Reading substitutions in a nanobody against ribosomal protein uS17

The target was bacterial small ribosomal subunit protein uS17: MSGATSKKPRVLKGVVVSNKMQKTIVVRVDRLKKHPKYLKYMKISHRFKAHDEKNEAGLGDIVLIRETKPISKEKRWILAQVLTRAGRTAEETETV

The starting nanobody was: QVQLVESGGALVQPGGSLRLSCAASGFTSGILVDSWYRQAPGKEREWVAAIAVDDGYTSYEDSVKGRFTISRDDARNTVYLQMNSLKPEDTAVYYCARLVLEDDEYYRYWGQGTQVTVSS

Computed backbone of the complex, before any changes:
Amino acid sequence: MSGATSKKPRVLKGVVVSNKMQKTIVVRVDRLKKHPKYLKYMKISHRFKAHDEKNEAGLGDIVLIRETKPISKEKRWILAQVLTRAGRTAEETETV
Amino acid sequence: QVQLVESGGALVQPGGSLRLSCAASGFTSGILVDSWYRQAPGKEREWVAAIAVDDGYTSYEDSVKGRFTISRDDARNTVYLQMNSLKPEDTAVYYCARLVLEDDEYYRYWGQGTQVTVSS
């Protein structure tokens, strides 16, 4: 054993589904998980509370959150980046 | 092929009410957030309201809080915006938008818009 402590903070991509509390967002992260027995994919969803010091993220934003030392019992994540803002008005309307 | 179609826009007097509808079709799964936006002539499009699909949490732009209510009818795959106490400042084309997750990518789909005019 090398003896090195390797703690890589996890980074998750998700969508903000609540910004009700000051400096706190709730981020929904969806993953596809292959069921080991049935050879099909299942959608697994988790909600994470993350610290947003500047109140910069809102409902519908696509964000990265990073694992951190617990700020409170429920808050072990911090807003790392807003990837796409829901309120961007300069972007062209996307139709697909 | 997914589609969002807004309806319900009209000419109303100040203080009046309208209910906008956004009929969605062609979406299978992965729906995360439904929203309303508006764009007044000569202005940038602005976010108005949004609702999280999983638990129904809503958020509103400050100028519409207490006057507008966003809601969903899952059975009809329809998103609503109830607009009360309308002001001339609310005059705009209103767009519904839907954020989905497909194949590990996020997509925001837009409707074509419905015109709301508040004038005496």

The site lay across the target's strands and adjoining loops, where hydrophobic Val15, Val17, Leu59 and Ile62 sat near charged Arg28, Asp30 and Arg47. The binder's CDR1 covered Val15 and Leu59, CDR2 reached both arginines and the stretch from Val17 to Lys20, and CDR3 met Val15, Asp30 and Ile62. Residues are numbered sequentially along each chain, not by an antibody scheme. All structures and binding changes were computed rather than measured.

Round 1 tried D54N in CDR2. Put simply, the binder was predicted to stick far less tightly. Its Asp54 had formed salt bridges with target Arg28 and Arg47, and the variant could not be placed reliably. Asparagine is nearly the same shape but neutral, so the charge probably mattered. The starting design remained the current lead.

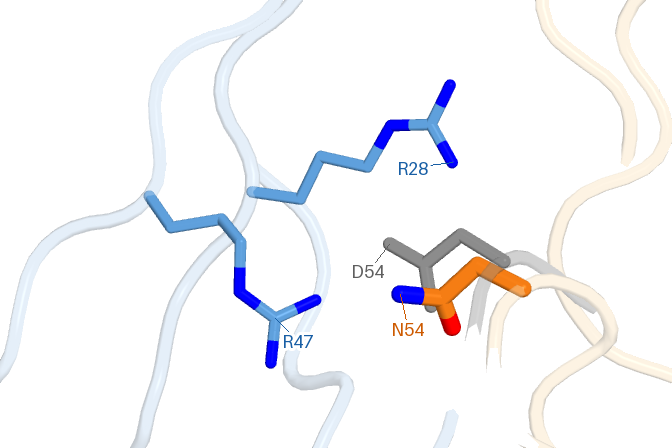
D54N beside target Arg28 and Arg47, with the old side chain gray, the new one orange and target residues blue. Here and below, any dashes link polar atoms that lie close in one sampled model; a bond that most other predictions lack is treated as absent in the text.

Round 2 made S29D/L101Y, and the modeled complex suggested tighter binding. In CDR3, Leu101 had touched only target Asp30, whereas tyrosine also reached Arg31, Leu32 and Lys43 and hydrogen-bonded to the Leu32 backbone. Binder Asp104 now met target Leu32 too. Position 29 in CDR1 made no lasting contact either way, which points to the larger ring without isolating it. The pair became the current lead.

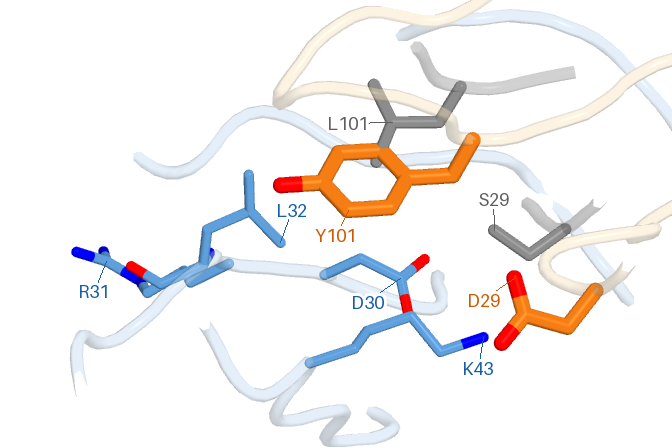
L101Y and S29D with target Asp30, Arg31, Leu32 and Lys43.

In round 3, the V33A/Y101L variant's predicted binding fell far short of the current lead's. Binder Val33 had rested on target Leu59 and Gly60, and Tyr101 on the patch around Arg31. Shrinking both probably removed too much packing, though no dependable structure emerged to show it.

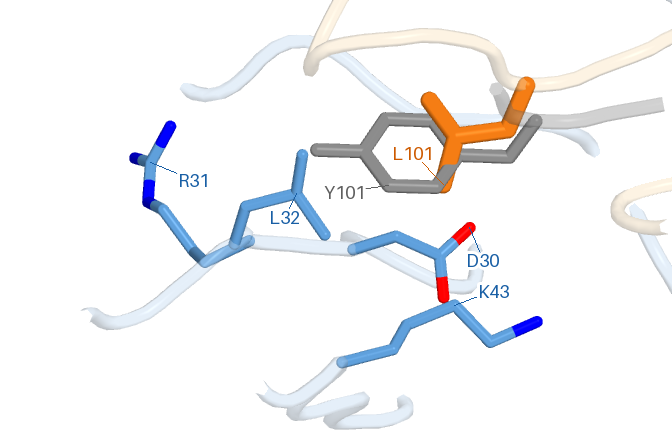
Y101L with target Asp30, Arg31, Leu32 and Lys43.

Round 4 tested Y101E, which according to the model likely weakened binding greatly. Glutamate formed a salt bridge with target Lys43, but gave up the ring's broad packing and brought a negative charge close to target Asp30. One new ion pair apparently could not cover those costs.

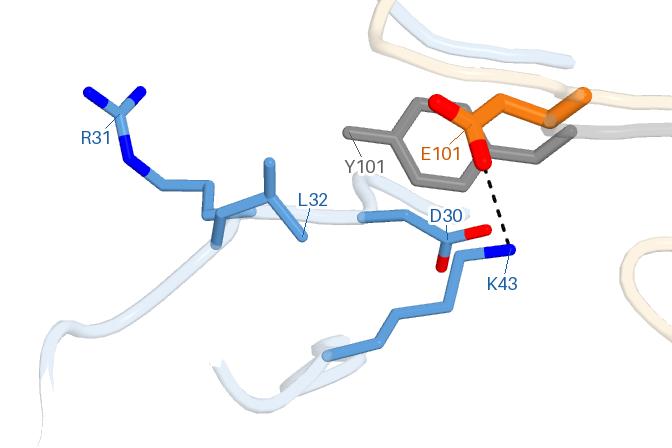
Y101E with target Asp30, Arg31, Leu32 and Lys43.

Round 5 introduced A52L in CDR2, and the binder was expected to hold on far less tightly. Its Ala52 had sat against target Val17, and with leucine the model found no convincing arrangement. The space there was probably too tight for a bulky side chain.

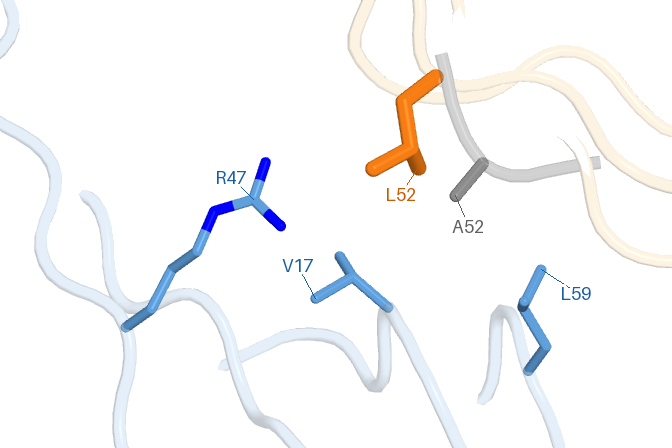
A52L with target Val17, Arg47 and Leu59.

For D55Q/E105Y in round 6, the modeled complex pointed to looser binding. Binder Gln55 still lay against target Arg47 but lacked aspartate's salt bridge. In CDR3, Glu105 had only grazed target Lys13, and tyrosine found no stable partner. The lost bridge seems the likelier cause, although both substitutions removed an acid near a basic residue.

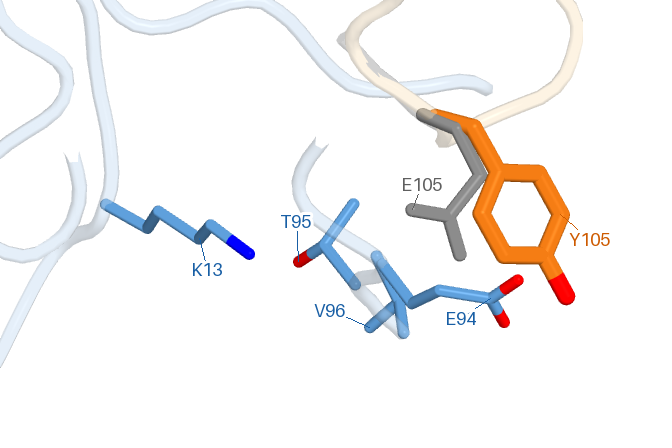
E105Y with target Lys13, Glu94, Thr95 and Val96.

In round 7, the L32T/V33I variant's computed binding roughly matched the current lead's. Binder Thr32 kept target Arg28 but let go of Val15, while Ile33 added Val17 to valine's contacts. Elsewhere, binder Asp29 gained a salt bridge to target Lys43 and CDR3 lost some packing. Gains and losses may have canceled, and the pair was not kept.

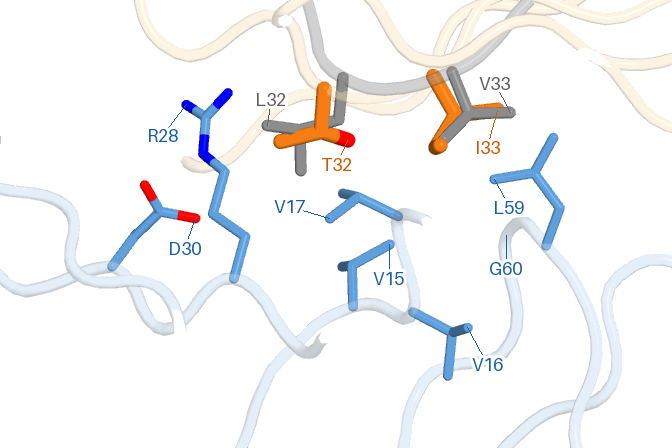
L32T and V33I with target Val15, Val17, Arg28, Leu59 and Gly60.

Round 8 brought Y57L/T58V in CDR2, which the model indicated would sharply diminish binding. Binder Tyr57 had lain across target Ser18, Lys20 and Leu59, hydrogen-bonding to Asn19 and the Lys20 backbone, while Thr58 hardly reached Leu59. The variant's placement was uncertain, and although tyrosine had more to lose, either change could have contributed.

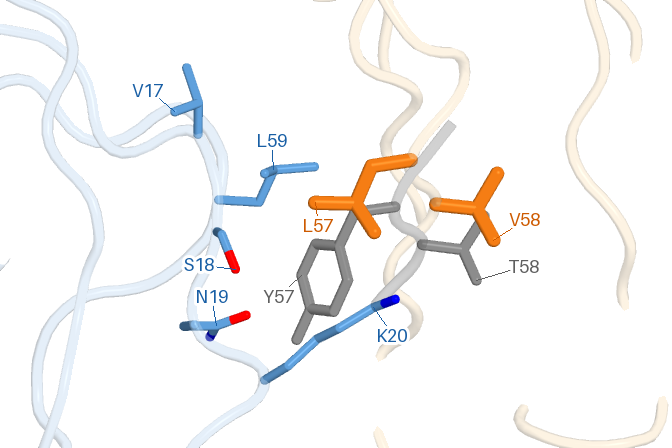
Y57L and T58V with target Ser18, Asn19, Lys20 and Leu59.

Round 9 made L99I/R108G in CDR3. In short, the predicted grip was much weaker. Binder Leu99 had touched target Val15 and Gly60, while Arg108 had hydrogen-bonded to the Gly60 backbone and leaned on Ala86. No reliable complex emerged, perhaps because glycine both removes a side chain and makes a loop more flexible.

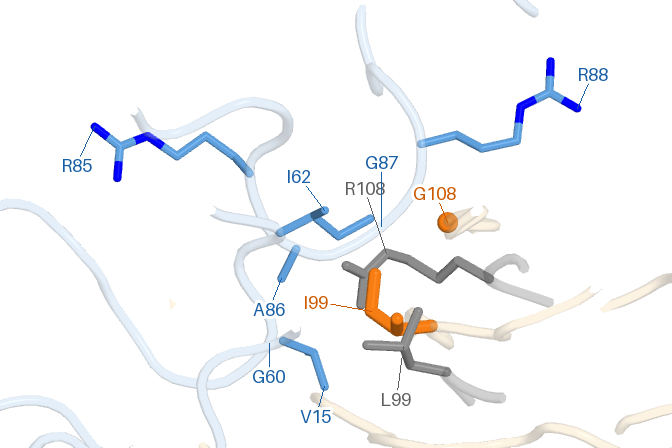
L99I and R108G with target Val15, Gly60, Ile62 and Ala86.

Round 10 paired Y57F/L99I, and modeling suggested that binding loosened. Both new side chains preserved the old packing, but binder Phe57, lacking a hydroxyl, lost the hydrogen bonds to target Asn19 and Lys20. Framework Tyr37 also lost its bond to the target's Ala86 backbone. New bonds from binder Tyr101 and Tyr106 to the target backbone apparently did not compensate.

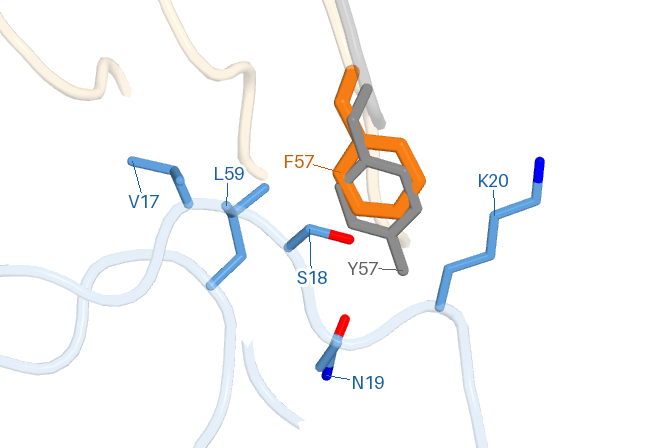
Y57F with target Ser18, Asn19, Lys20 and Leu59.

In round 11, L32I/D104A outperformed the current lead in predicted binding. Binder Ile32 touched target Val15 and Arg28 as leucine had, and Ala104 kept aspartate's contact with target Leu32. The benefit may have been indirect, since binder Asp29 gained a salt bridge to target Lys43 and Tyr106 settled against Asp30, although Leu99 left Gly60. Both substitutions were carried forward.

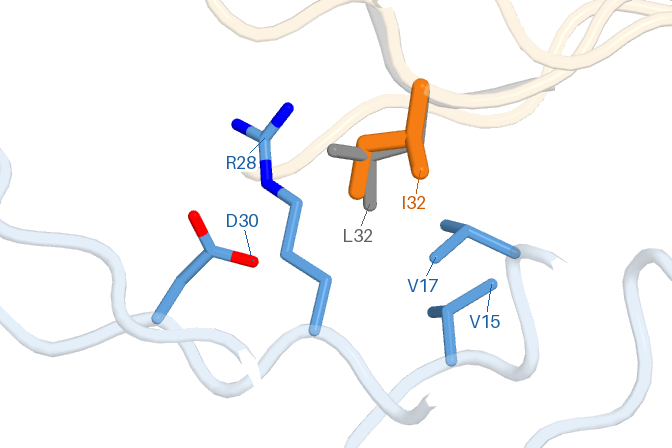
L32I with target Val15, Val17, Arg28 and Asp30.

Round 12 tested Y107K in CDR3, which by the model's account likely enhanced binding. Binder Tyr107 had only brushed target Glu92, and lysine made no persistent contact. Binder Ala104 also parted from target Leu32, and Glu105 lost a salt bridge to target Lys13. The contacts do not explain the gain, but this variant became the current lead.

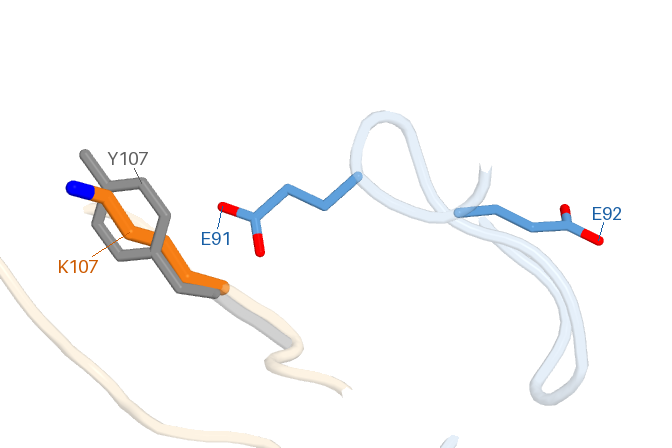
Y107K with target Glu91 and Glu92.

Round 13 tried I32Y, and the binder was predicted to stick much less tightly. Tyrosine retained target Val15 and Arg28 and added packing and a hydrogen bond with Asp30, while binder Tyr106 lost its packing there. The ring may have crowded its neighbor, a reminder that extra contacts need not mean a better fit.

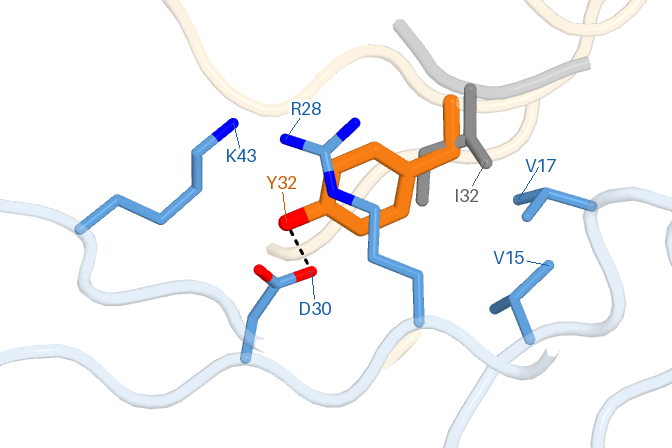
I32Y with target Val15, Arg28 and Asp30.

With I32D/Y106D in round 14, the computation suggested far looser binding and gave no trustworthy placement. Binder Tyr106 had spanned target Lys13, Gly14, Val15, Asp30 and Ile62, hydrogen-bonding to Asp30 and the Arg28 backbone. Both replaced residues had covered target Val15, so the aspartates probably put charge against a hydrophobic surface, close to an acid.

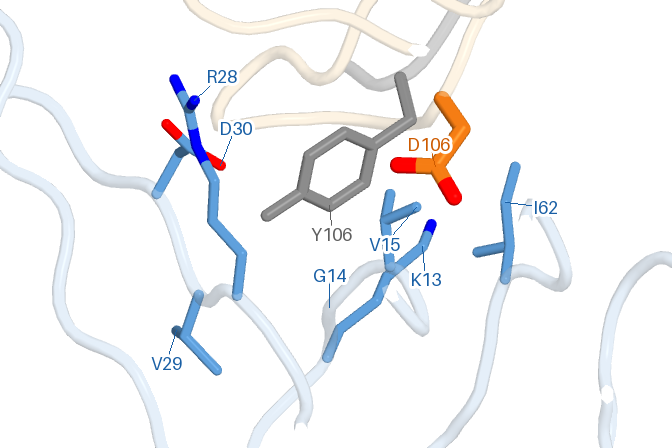
Y106D, laid onto the earlier design's pose, with target Lys13, Val15, Arg28, Asp30 and Ile62.

In round 15, A52S/Y57S underperformed the current lead in computed binding. Binder Ser52 sat more snugly than alanine against target Val17 and Leu59 and hydrogen-bonded to the Val17 backbone. Ser57, however, only skimmed the surface that tyrosine had covered and lost its hydrogen bonds, which probably outweighed any gain.

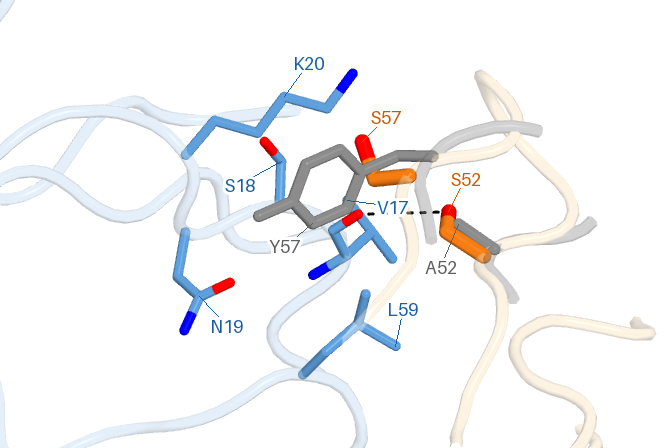
A52S and Y57S with target Val17, Ser18, Asn19, Lys20 and Leu59.

Round 16 made Y106V/R108G, which in the model likely cut binding severely. Binder Val106 kept only target Val15 and Ile62, with none of tyrosine's hydrogen bonds, and Gly108 lost the bond to target Gly60. The nanobody shifted, and its Leu99 and Tyr101 lost contacts, suggesting that one or both replaced residues had helped position CDR3.

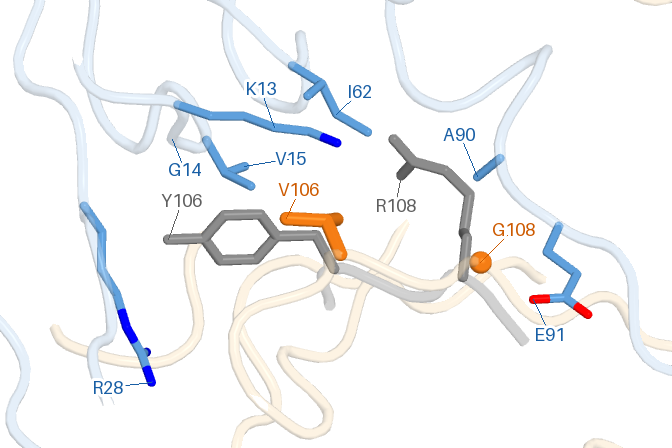
Y106V and R108G with target Lys13, Val15, Arg28 and Ile62.

Round 17 combined I32Y/Y101L. Simply put, the expected hold was far weaker. Binder Tyr32 again reached target Asp30, while Leu101 kept only Asp30 of tyrosine's partners. The binder also lost the Asp29 salt bridge and Tyr106's hydrogen bonds to target Asp30. Because I32Y alone had already cost heavily, the share due to Y101L was unclear.

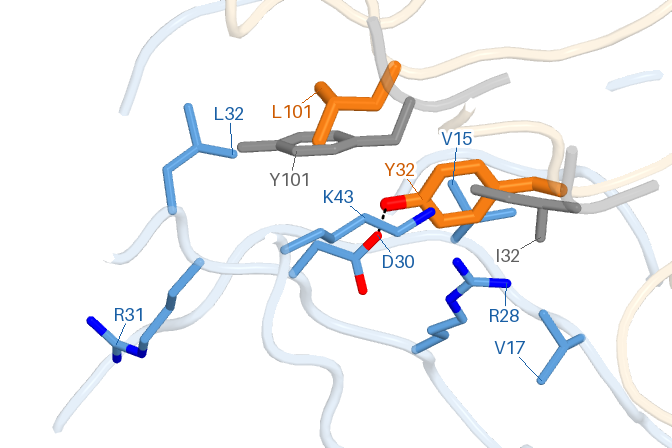
I32Y and Y101L with target Val15, Arg28, Asp30, Arg31, Leu32 and Lys43.

The best design overall was the lead from round 12, carrying S29D/L32I/L101Y/D104A/Y107K. It had a confidently modeled interface and was predicted to bind far better than the start: QVQLVESGGALVQPGGSLRLSCAASGFTDGIIVDSWYRQAPGKEREWVAAIAVDDGYTSYEDSVKGRFTISRDDARNTVYLQMNSLKPEDTAVYYCARLVYEDAEYKRYWGQGTQVTVSS

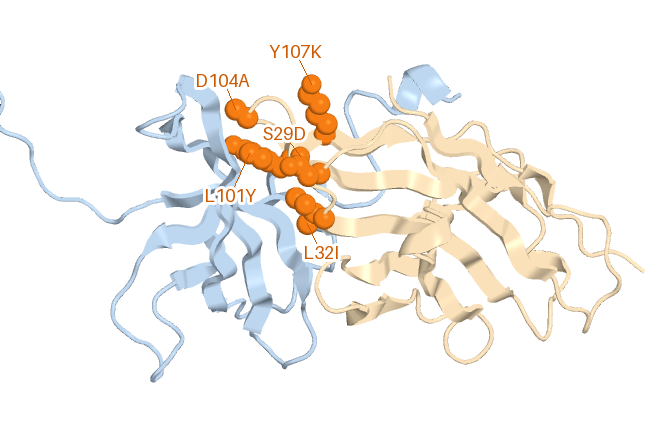
The whole final complex, with the target pale blue, the binder pale orange and side chains that differ from the start as orange spheres.

Against this target, the predictions favor tyrosines at binder positions 57, 101 and 106, where rings can combine broad packing with hydrogen bonding, though much of that evidence came from paired substitutions. They favor aspartates at 54 and 55 facing target Arg28 and Arg47, and possibly at 29 facing Lys43. Medium-sized aliphatic residues at binder positions 32, 33 and 99 suit the surface around target Val15, Leu59 and Gly60, with binder Arg108 bonding to the Gly60 backbone. A small residue is preferred at binder position 52, and lysine over tyrosine at 107 for reasons that remain unclear. The predictions argue against bulk at 52, tyrosine at 32, an acid at 101 beside target Asp30, neutralizing the CDR2 aspartates, and trimming the interface tyrosines.